Q: The target is barrier-to-autointegration factor 1 from Plakobranchus ocellatus: MTSRSKKSEDFQNEPIEDKLVSEVPGIGKTLGVKLASADIDKAYKVLAQFLMCDKKDAKFKDWLQKTCKANEEQQRDCFDAMKDWCSQHGL

The starting design is a 66-residue minibinder: SAEEYFKSRISILLVLKFLVKSKKMKARIARVIRAIRDYLKNGDDDEEELKEAIFEVKADALRDLQ

Modelled complex:
Amino acid sequence: MTSRSKKSEDFQNEPIEDKLVSEVPGIGKTLGVKLASADIDKAYKVLAQFLMCDKKDAKFKDWLQKTCKANEEQQRDCFDAMKDWCSQHGL
Amino acid sequence: SAEEYFKSRISILLVLKFLVKSKKMKARIARVIRAIRDYLKNGDDDEEELKEAIFEVKADALRDLQ
């Protein structure tokens, strides 16, 4: 299984610390700028929204689409990153 | 490694501190984060006591969000 990107693998295996929002899988520079304009400039703030959505697939993806117009692939990549990080790190 | 474990705990606690509304809860989380950082810098004994404090504050913060 090699379909996971290096970005996704690294993100899952590392502490979040003060990583920029653009370090989140599925979030590149374009979406990162849009999220930053909504004051979501850090990866930990995306994780906070994931928790506020109760980790629910549809709720989190809807928030992401409405906030930065993420497409379906970007939504999936970001959701999986949040879910996998929480699972691996005990949140 | 122990360093990665405790940095992971700081990450979780920073997210929870951001989310909780109570200033008292925020301050309590901040104190545990400081304790973790001090442990990582100085290598104090009482690693198990620190792990217990982390677990307790995490559980309390999660309950506060409900």

How does it sit on the target?

A: Every structure and every shift in binding described here is predicted, not measured. The binder's first helix supplies most of the interface. Its Lys7 rests on target Pro15, while its Ser8 and Arg9 hydrogen-bond to target His89. Binder Ser11 bonds to the backbone of target Ile16 and Glu17, and binder Ile12 lies against target Trp85 and Leu91. Further along, binder Val15, Phe18 and Leu19 cover a largely hydrophobic helical stretch from target Tyr44 to Met52. From the binder's third helix, Lys58 reaches the backbone of target Gly90.

Q: True or false: Phe18Met weakens predicted binding.

A: True, it comes out weaker, so the starting design remains the running best. Binder Phe18 lies against target Tyr44, Lys45 and Ala48. With methionine, the binder has no reliable placement. A flexible chain may cover this patch less well than a broad, rigid ring.

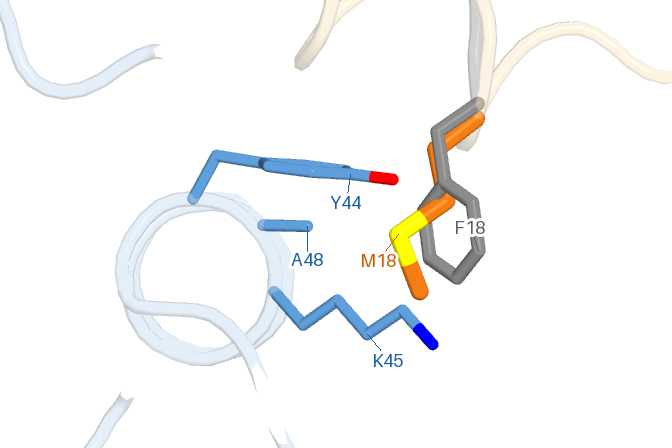
Binder Phe18Met, with the old side chain gray, the new one orange, and target Tyr44, Lys45 and Ala48 blue. Here and below, any dashes link polar atoms that lie close in one sampled model; the description keeps to bonds found in a majority of the models.

Q: Does Lys7His show enhanced predicted affinity over the running best?

A: Yes, enhanced, and this design becomes the running best. The histidine keeps lysine's contact with target Pro15, and also touches and hydrogen-bonds to target Glu17. Binder Ile10 and Leu14 now meet that glutamate too, and binder Arg37 forms a salt bridge with it. The gain plausibly comes from engaging this target loop more fully.

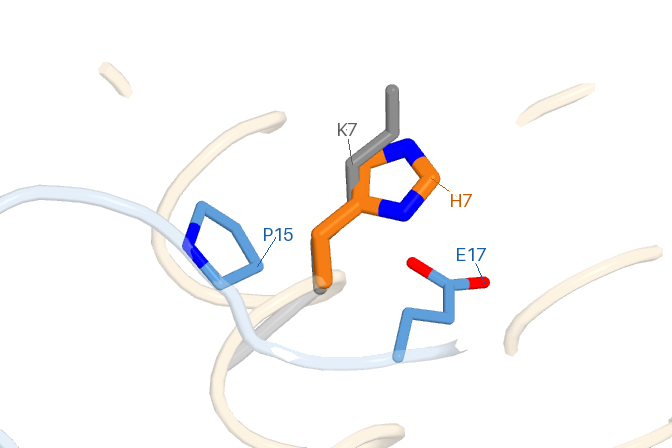
Binder Lys7His beside target Pro15 and Glu17.

Q: Is Leu14Tyr bad news for binding?

A: Yes, predicted binding suffers badly, and leucine stays. Binder Leu14 leans on target Glu17, whereas tyrosine finds no lasting partner. Binder Ile10 and Arg37 also lose their hold on that glutamate, suggesting that the larger ring unsettles the arrangement around the loop.

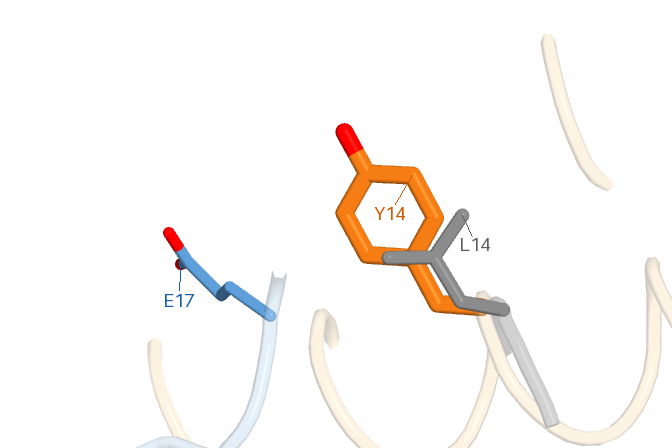
Binder Leu14Tyr beside target Glu17.

Q: Do Ser8Ala and Val15Ala together sacrifice binding strength?

A: No, computed strength improves, and both enter the running best. Binder position 8 trades its hydrogen bond to target His89 for packing against that residue and target Trp85. Binder Ala15 still meets target Leu47 and Ala48, but no longer Tyr44. Meanwhile, binder Phe18 shifts from target Tyr44 to Ile40, binder Leu19 leaves target Leu51, and binder Lys58 releases target Gly90. Small, helix-friendly alanines may seat the helix more comfortably, but neither change can be credited alone.

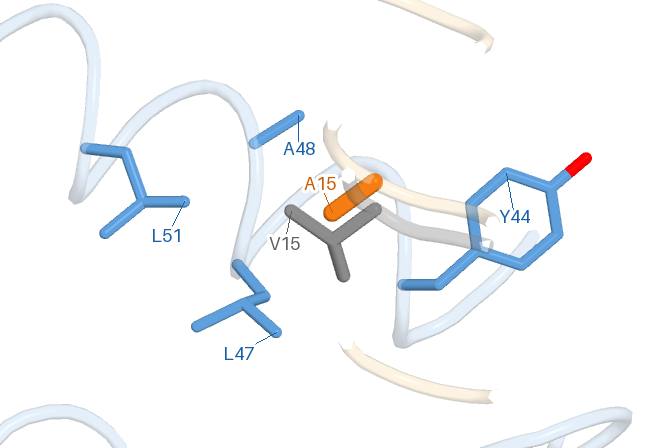
Binder Val15Ala among target Tyr44, Leu47, Ala48 and Leu51.

Q: Tag the design carrying Leu14Glu and Phe18Gln: better, worse or tie?

A: Worse, by a wide predicted margin, so neither is kept. In the running best, binder Leu14 touches target Glu17 and Tyr44, and binder Phe18 touches target Ile40, Lys45 and Ala48. The polar pair yields no dependable bound structure. Lost hydrophobic cover and a negative charge near target Glu17 could both contribute.

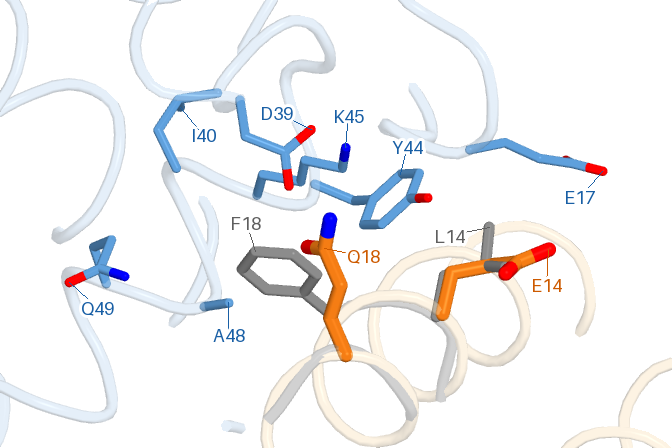
Binder Leu14Glu and Phe18Gln laid onto the earlier design's pose, with target Glu17, Asp39, Ile40, Tyr44, Lys45, Ala48 and Gln49.

Q: True or false: Glu4Arg makes this a weaker binder.

A: False, it is predicted to be stronger, and the change is carried forward. Binder Glu4, early in the first helix, has no stable contact, and arginine only grazes target Asn13 and Pro15. Binder His7 and Ser11 pick up packing against target Glu17. Reversing the charge may suit the nearby acidic target residues, though arginine's own contacts explain little.

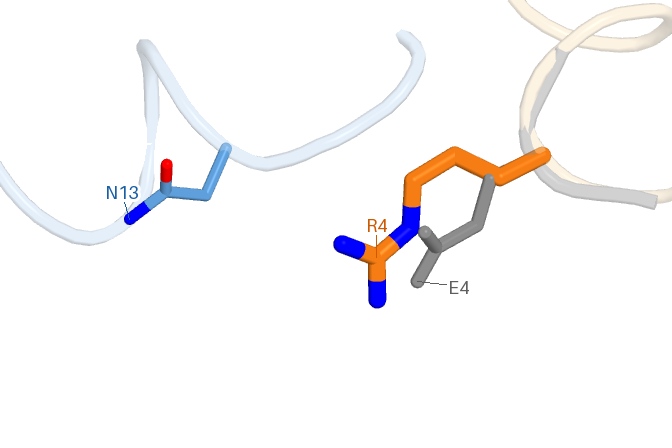
Binder Glu4Arg near target Asn13.

Q: Does Asp38Ser enhance affinity over the running best?

A: No, expected affinity is comparable, and aspartate stays. This position is on the binder's second helix, and neither side chain keeps in touch with the target, which probably explains the indifference.

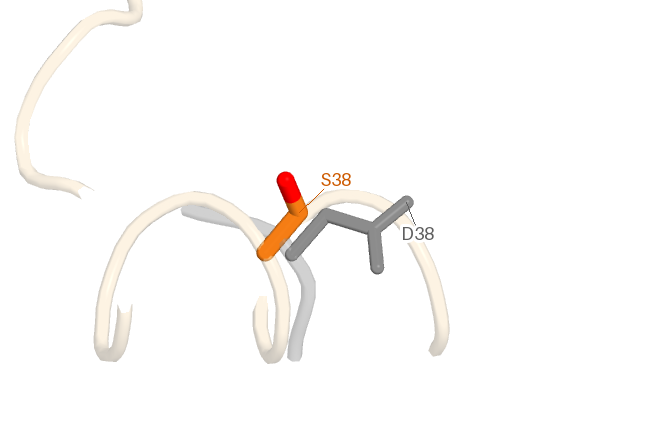
Binder Asp38Ser, with no target residue close enough to draw.

Q: Frankly, is Leu14Val bad news?

A: No, it is neutral news for predicted binding, and the running best stands. Valine reaches target Glu17 and Tyr44 just as leucine does. Binder Ser11 gains a hydrogen bond to target Glu17 while binder Arg37 loses its salt bridge there. Binder Phe18 moves from target Ile40 to Tyr44, and binder Leu19 regains target Leu51. These exchanges seem to cancel.

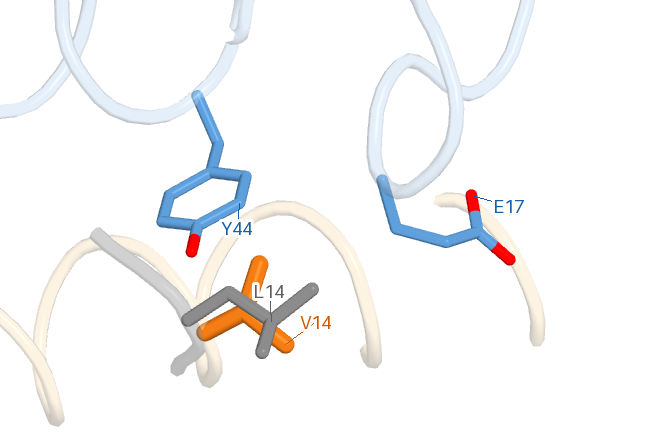
Binder Leu14Val beside target Glu17 and Tyr44.

Q: Does Arg9Tyr sacrifice binding strength?

A: Yes, a great deal of modelled strength is lost, so arginine stays. Binder Arg9 hydrogen-bonds to the backbone of target His89, while tyrosine makes no persistent contact. Arginine's long, flexible chain and several hydrogen-bond donors probably reach that backbone in a way a stiff ring cannot.

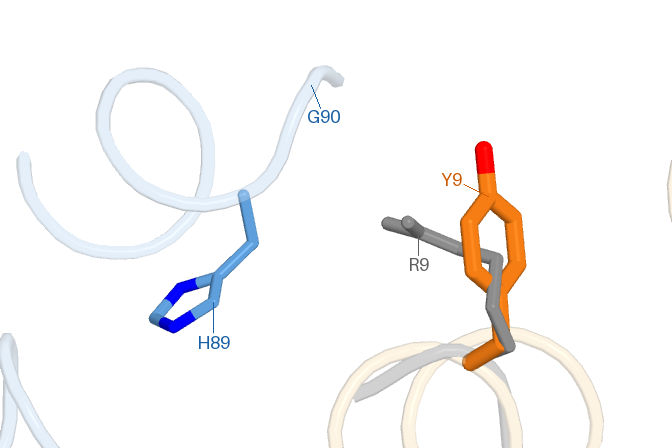
Binder Arg9Tyr near target His89 and Gly90.

Q: Is Ala15Phe better, worse or a tie?

A: Far worse in the prediction, and it is dropped. Binder Ala15 tucks against target Leu47 and Ala48, and with phenylalanine no convincing complex emerges. The site accommodates valine in the starting design, but a whole ring probably forces the helices apart.

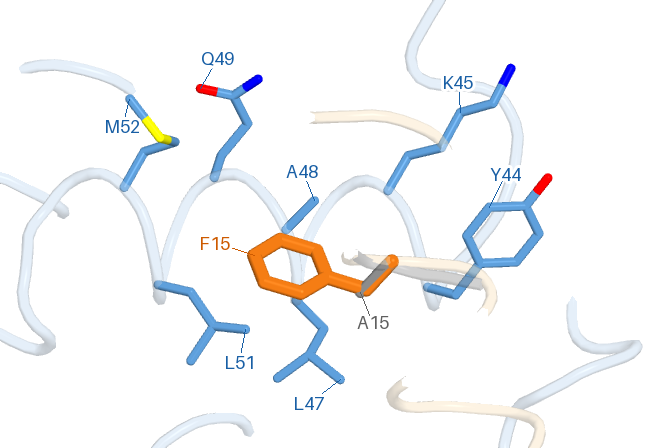
Binder Ala15Phe laid onto the earlier design's pose, with target Tyr44, Lys45, Leu47, Ala48, Gln49, Leu51 and Met52.

Q: True or false: Ile10Tyr weakens binding.

A: True, computed binding is weaker, and isoleucine remains. Both side chains touch target Glu17, but with tyrosine that glutamate loses its packing with binder Ser11 and its salt bridge with binder Arg37. Binder Ile12 slips from target Trp85 to Leu47, while binder Arg9 gains contacts with target Gly90 and Leu91. The bulkier residue may nudge the helix into a poorer position.

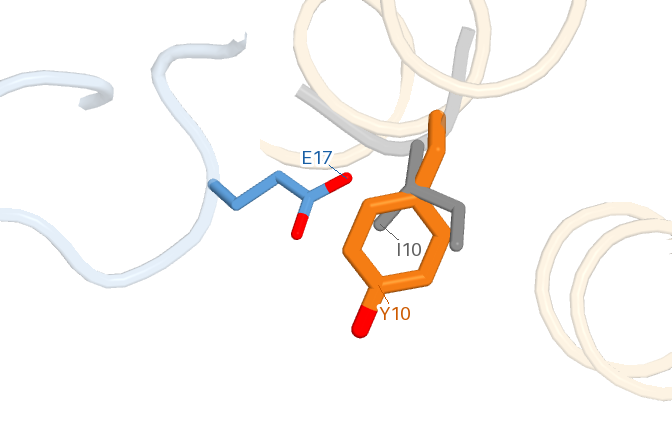
Binder Ile10Tyr beside target Glu17.

Q: Does combining Ala8Ile and Ala15Val enhance affinity?

A: No, predicted affinity is greatly diminished, and both alanines stay. Binder Ala8 fits against target Trp85 and His89, and binder Ala15 against target Leu47 and Ala48. Enlarging both leaves the binder's placement uncertain. Crowding at position 8 is a reasonable suspicion, since earlier designs tolerate Val15, but the pair does not separate the causes.

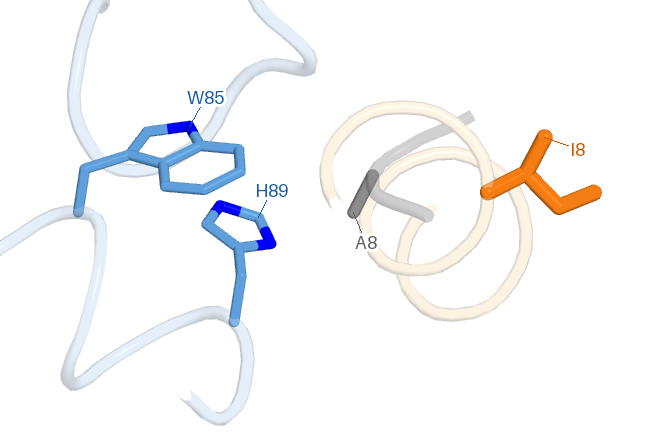
Binder Ala8Ile laid onto the earlier design's pose, with target Trp85 and His89.

Q: Are Ala15Ser and Leu19Phe together bad news for binding?

A: Yes, expected binding suffers severely, and neither is adopted. Serine keeps alanine's contacts with target Leu47 and Ala48 and adds a hydrogen bond to the backbone of target Tyr44. Phenylalanine keeps leucine's contacts with target Ala48 and Met52 and adds target Leu51. The contacts therefore don't explain the loss. Burying a hydroxyl or fitting a larger ring might cost more than it returns.

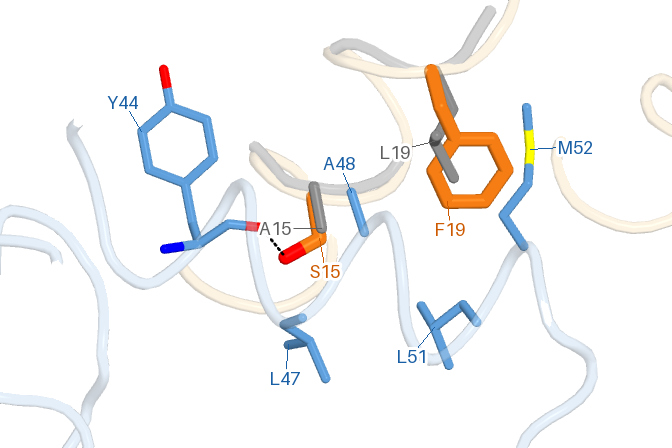
Binder Ala15Ser and Leu19Phe with target Tyr44, Leu47, Ala48, Leu51 and Met52.

Q: Does Arg4Tyr with Leu19Ile give up any strength?

A: No, predicted strength is about preserved, and the running best is unchanged. Where arginine only brushes target Asn13 and Pro15, tyrosine lies against both, plus target Glu14 and His89. It also hydrogen-bonds to the target's His89 and Asn13 backbone. Isoleucine, like leucine, meets target Ala48 and Met52. Either the extra contacts add little or the two changes offset each other.

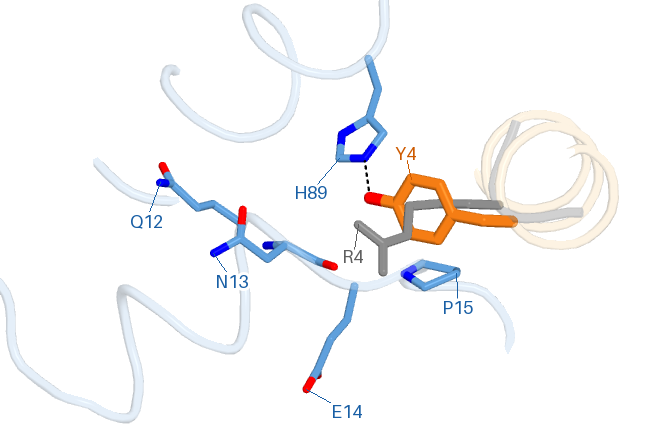
Binder Arg4Tyr with target Gln12, Asn13, Glu14, Pro15 and His89.

Q: Which tag fits Ser11Thr: better, worse or tie?

A: Better, by prediction, and it joins the running best. Threonine retains serine's packing against target Ile16 and Trp85 and its bond to the backbone of target Glu17. It gives up the backbone bond to target Ile16 and the packing against target Glu17, and binder Arg37 loses its salt bridge. Binder Arg4, however, now hydrogen-bonds to target Gln88 and rests on target His89. That new hold, or a snugger fit from the added methyl group, may outweigh the losses.

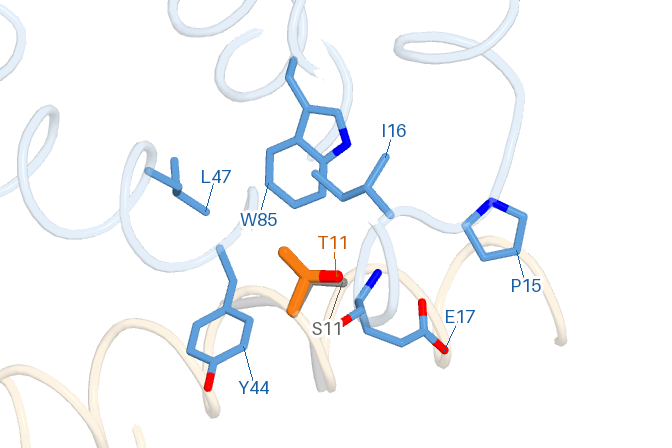
Binder Ser11Thr among target Pro15, Ile16, Glu17, Tyr44, Leu47 and Trp85.

Q: True or false: Ile12Leu makes the binder weaker.

A: False; modelled binding barely shifts, and isoleucine is retained. Leucine keeps the contact with target Leu91 but loses target Trp85. Binder Arg9 now also touches target Leu91, perhaps compensating.

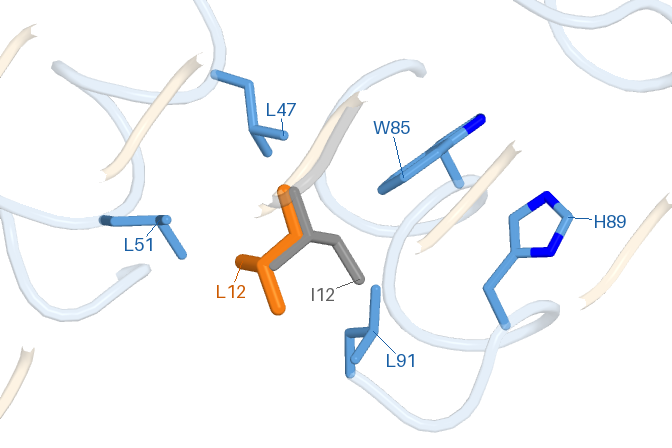
Binder Ile12Leu among target Leu47, Leu51, Trp85, His89 and Leu91.

Q: Which design is best overall?

A: The one carrying Glu4Arg, Lys7His, Ser8Ala, Ser11Thr and Val15Ala. It is predicted to bind far better than the start, with a confidently modelled interface.

Its sequence is: SAERYFHARITILLALKFLVKSKKMKARIARVIRAIRDYLKNGDDDEEELKEAIFEVKADALRDLQ

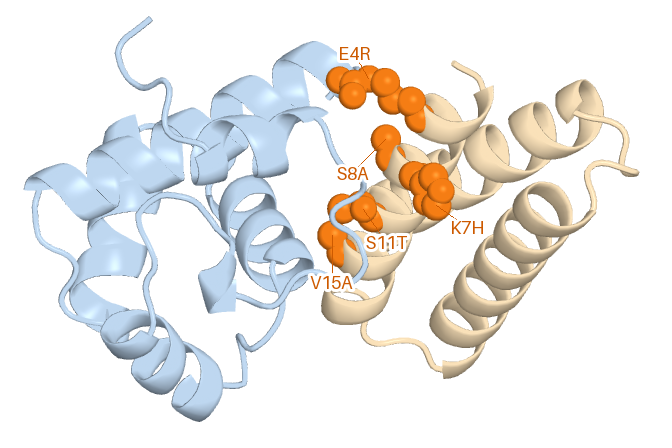
The whole final complex, with the target pale blue, the binder pale orange, and side chains that differ from the start as orange spheres.

Q: What does this target want from a binder?

A: The predictions favor an interface carried by one helix, with small residues where it meets the target closely. The preferred pair is alanine at binder positions 8 and 15, facing target Trp85 and His89, and target Leu47 and Ala48, respectively. Around them, the binder does well with hydrophobic side chains: isoleucine or leucine at 12, leucine or valine at 14, phenylalanine at 18 and leucine at 19.

Along the target loop from Pro15 to Glu17, the predictions favor binder His7, Ile10 and Thr11. Near target Gln88 and His89, they favor long hydrogen-bond donors, binder Arg4 and Arg9.

They disfavor tyrosine at binder positions 9, 10 and 14, phenylalanine at 15 and methionine at 18. They also disfavor three pairings: polar residues at 14 and 18, branched residues at 8 and 15, and serine at 15 with phenylalanine at 19. Extra contacts alone do not ensure better predicted binding; side chains sized to let the helix settle appear to matter more.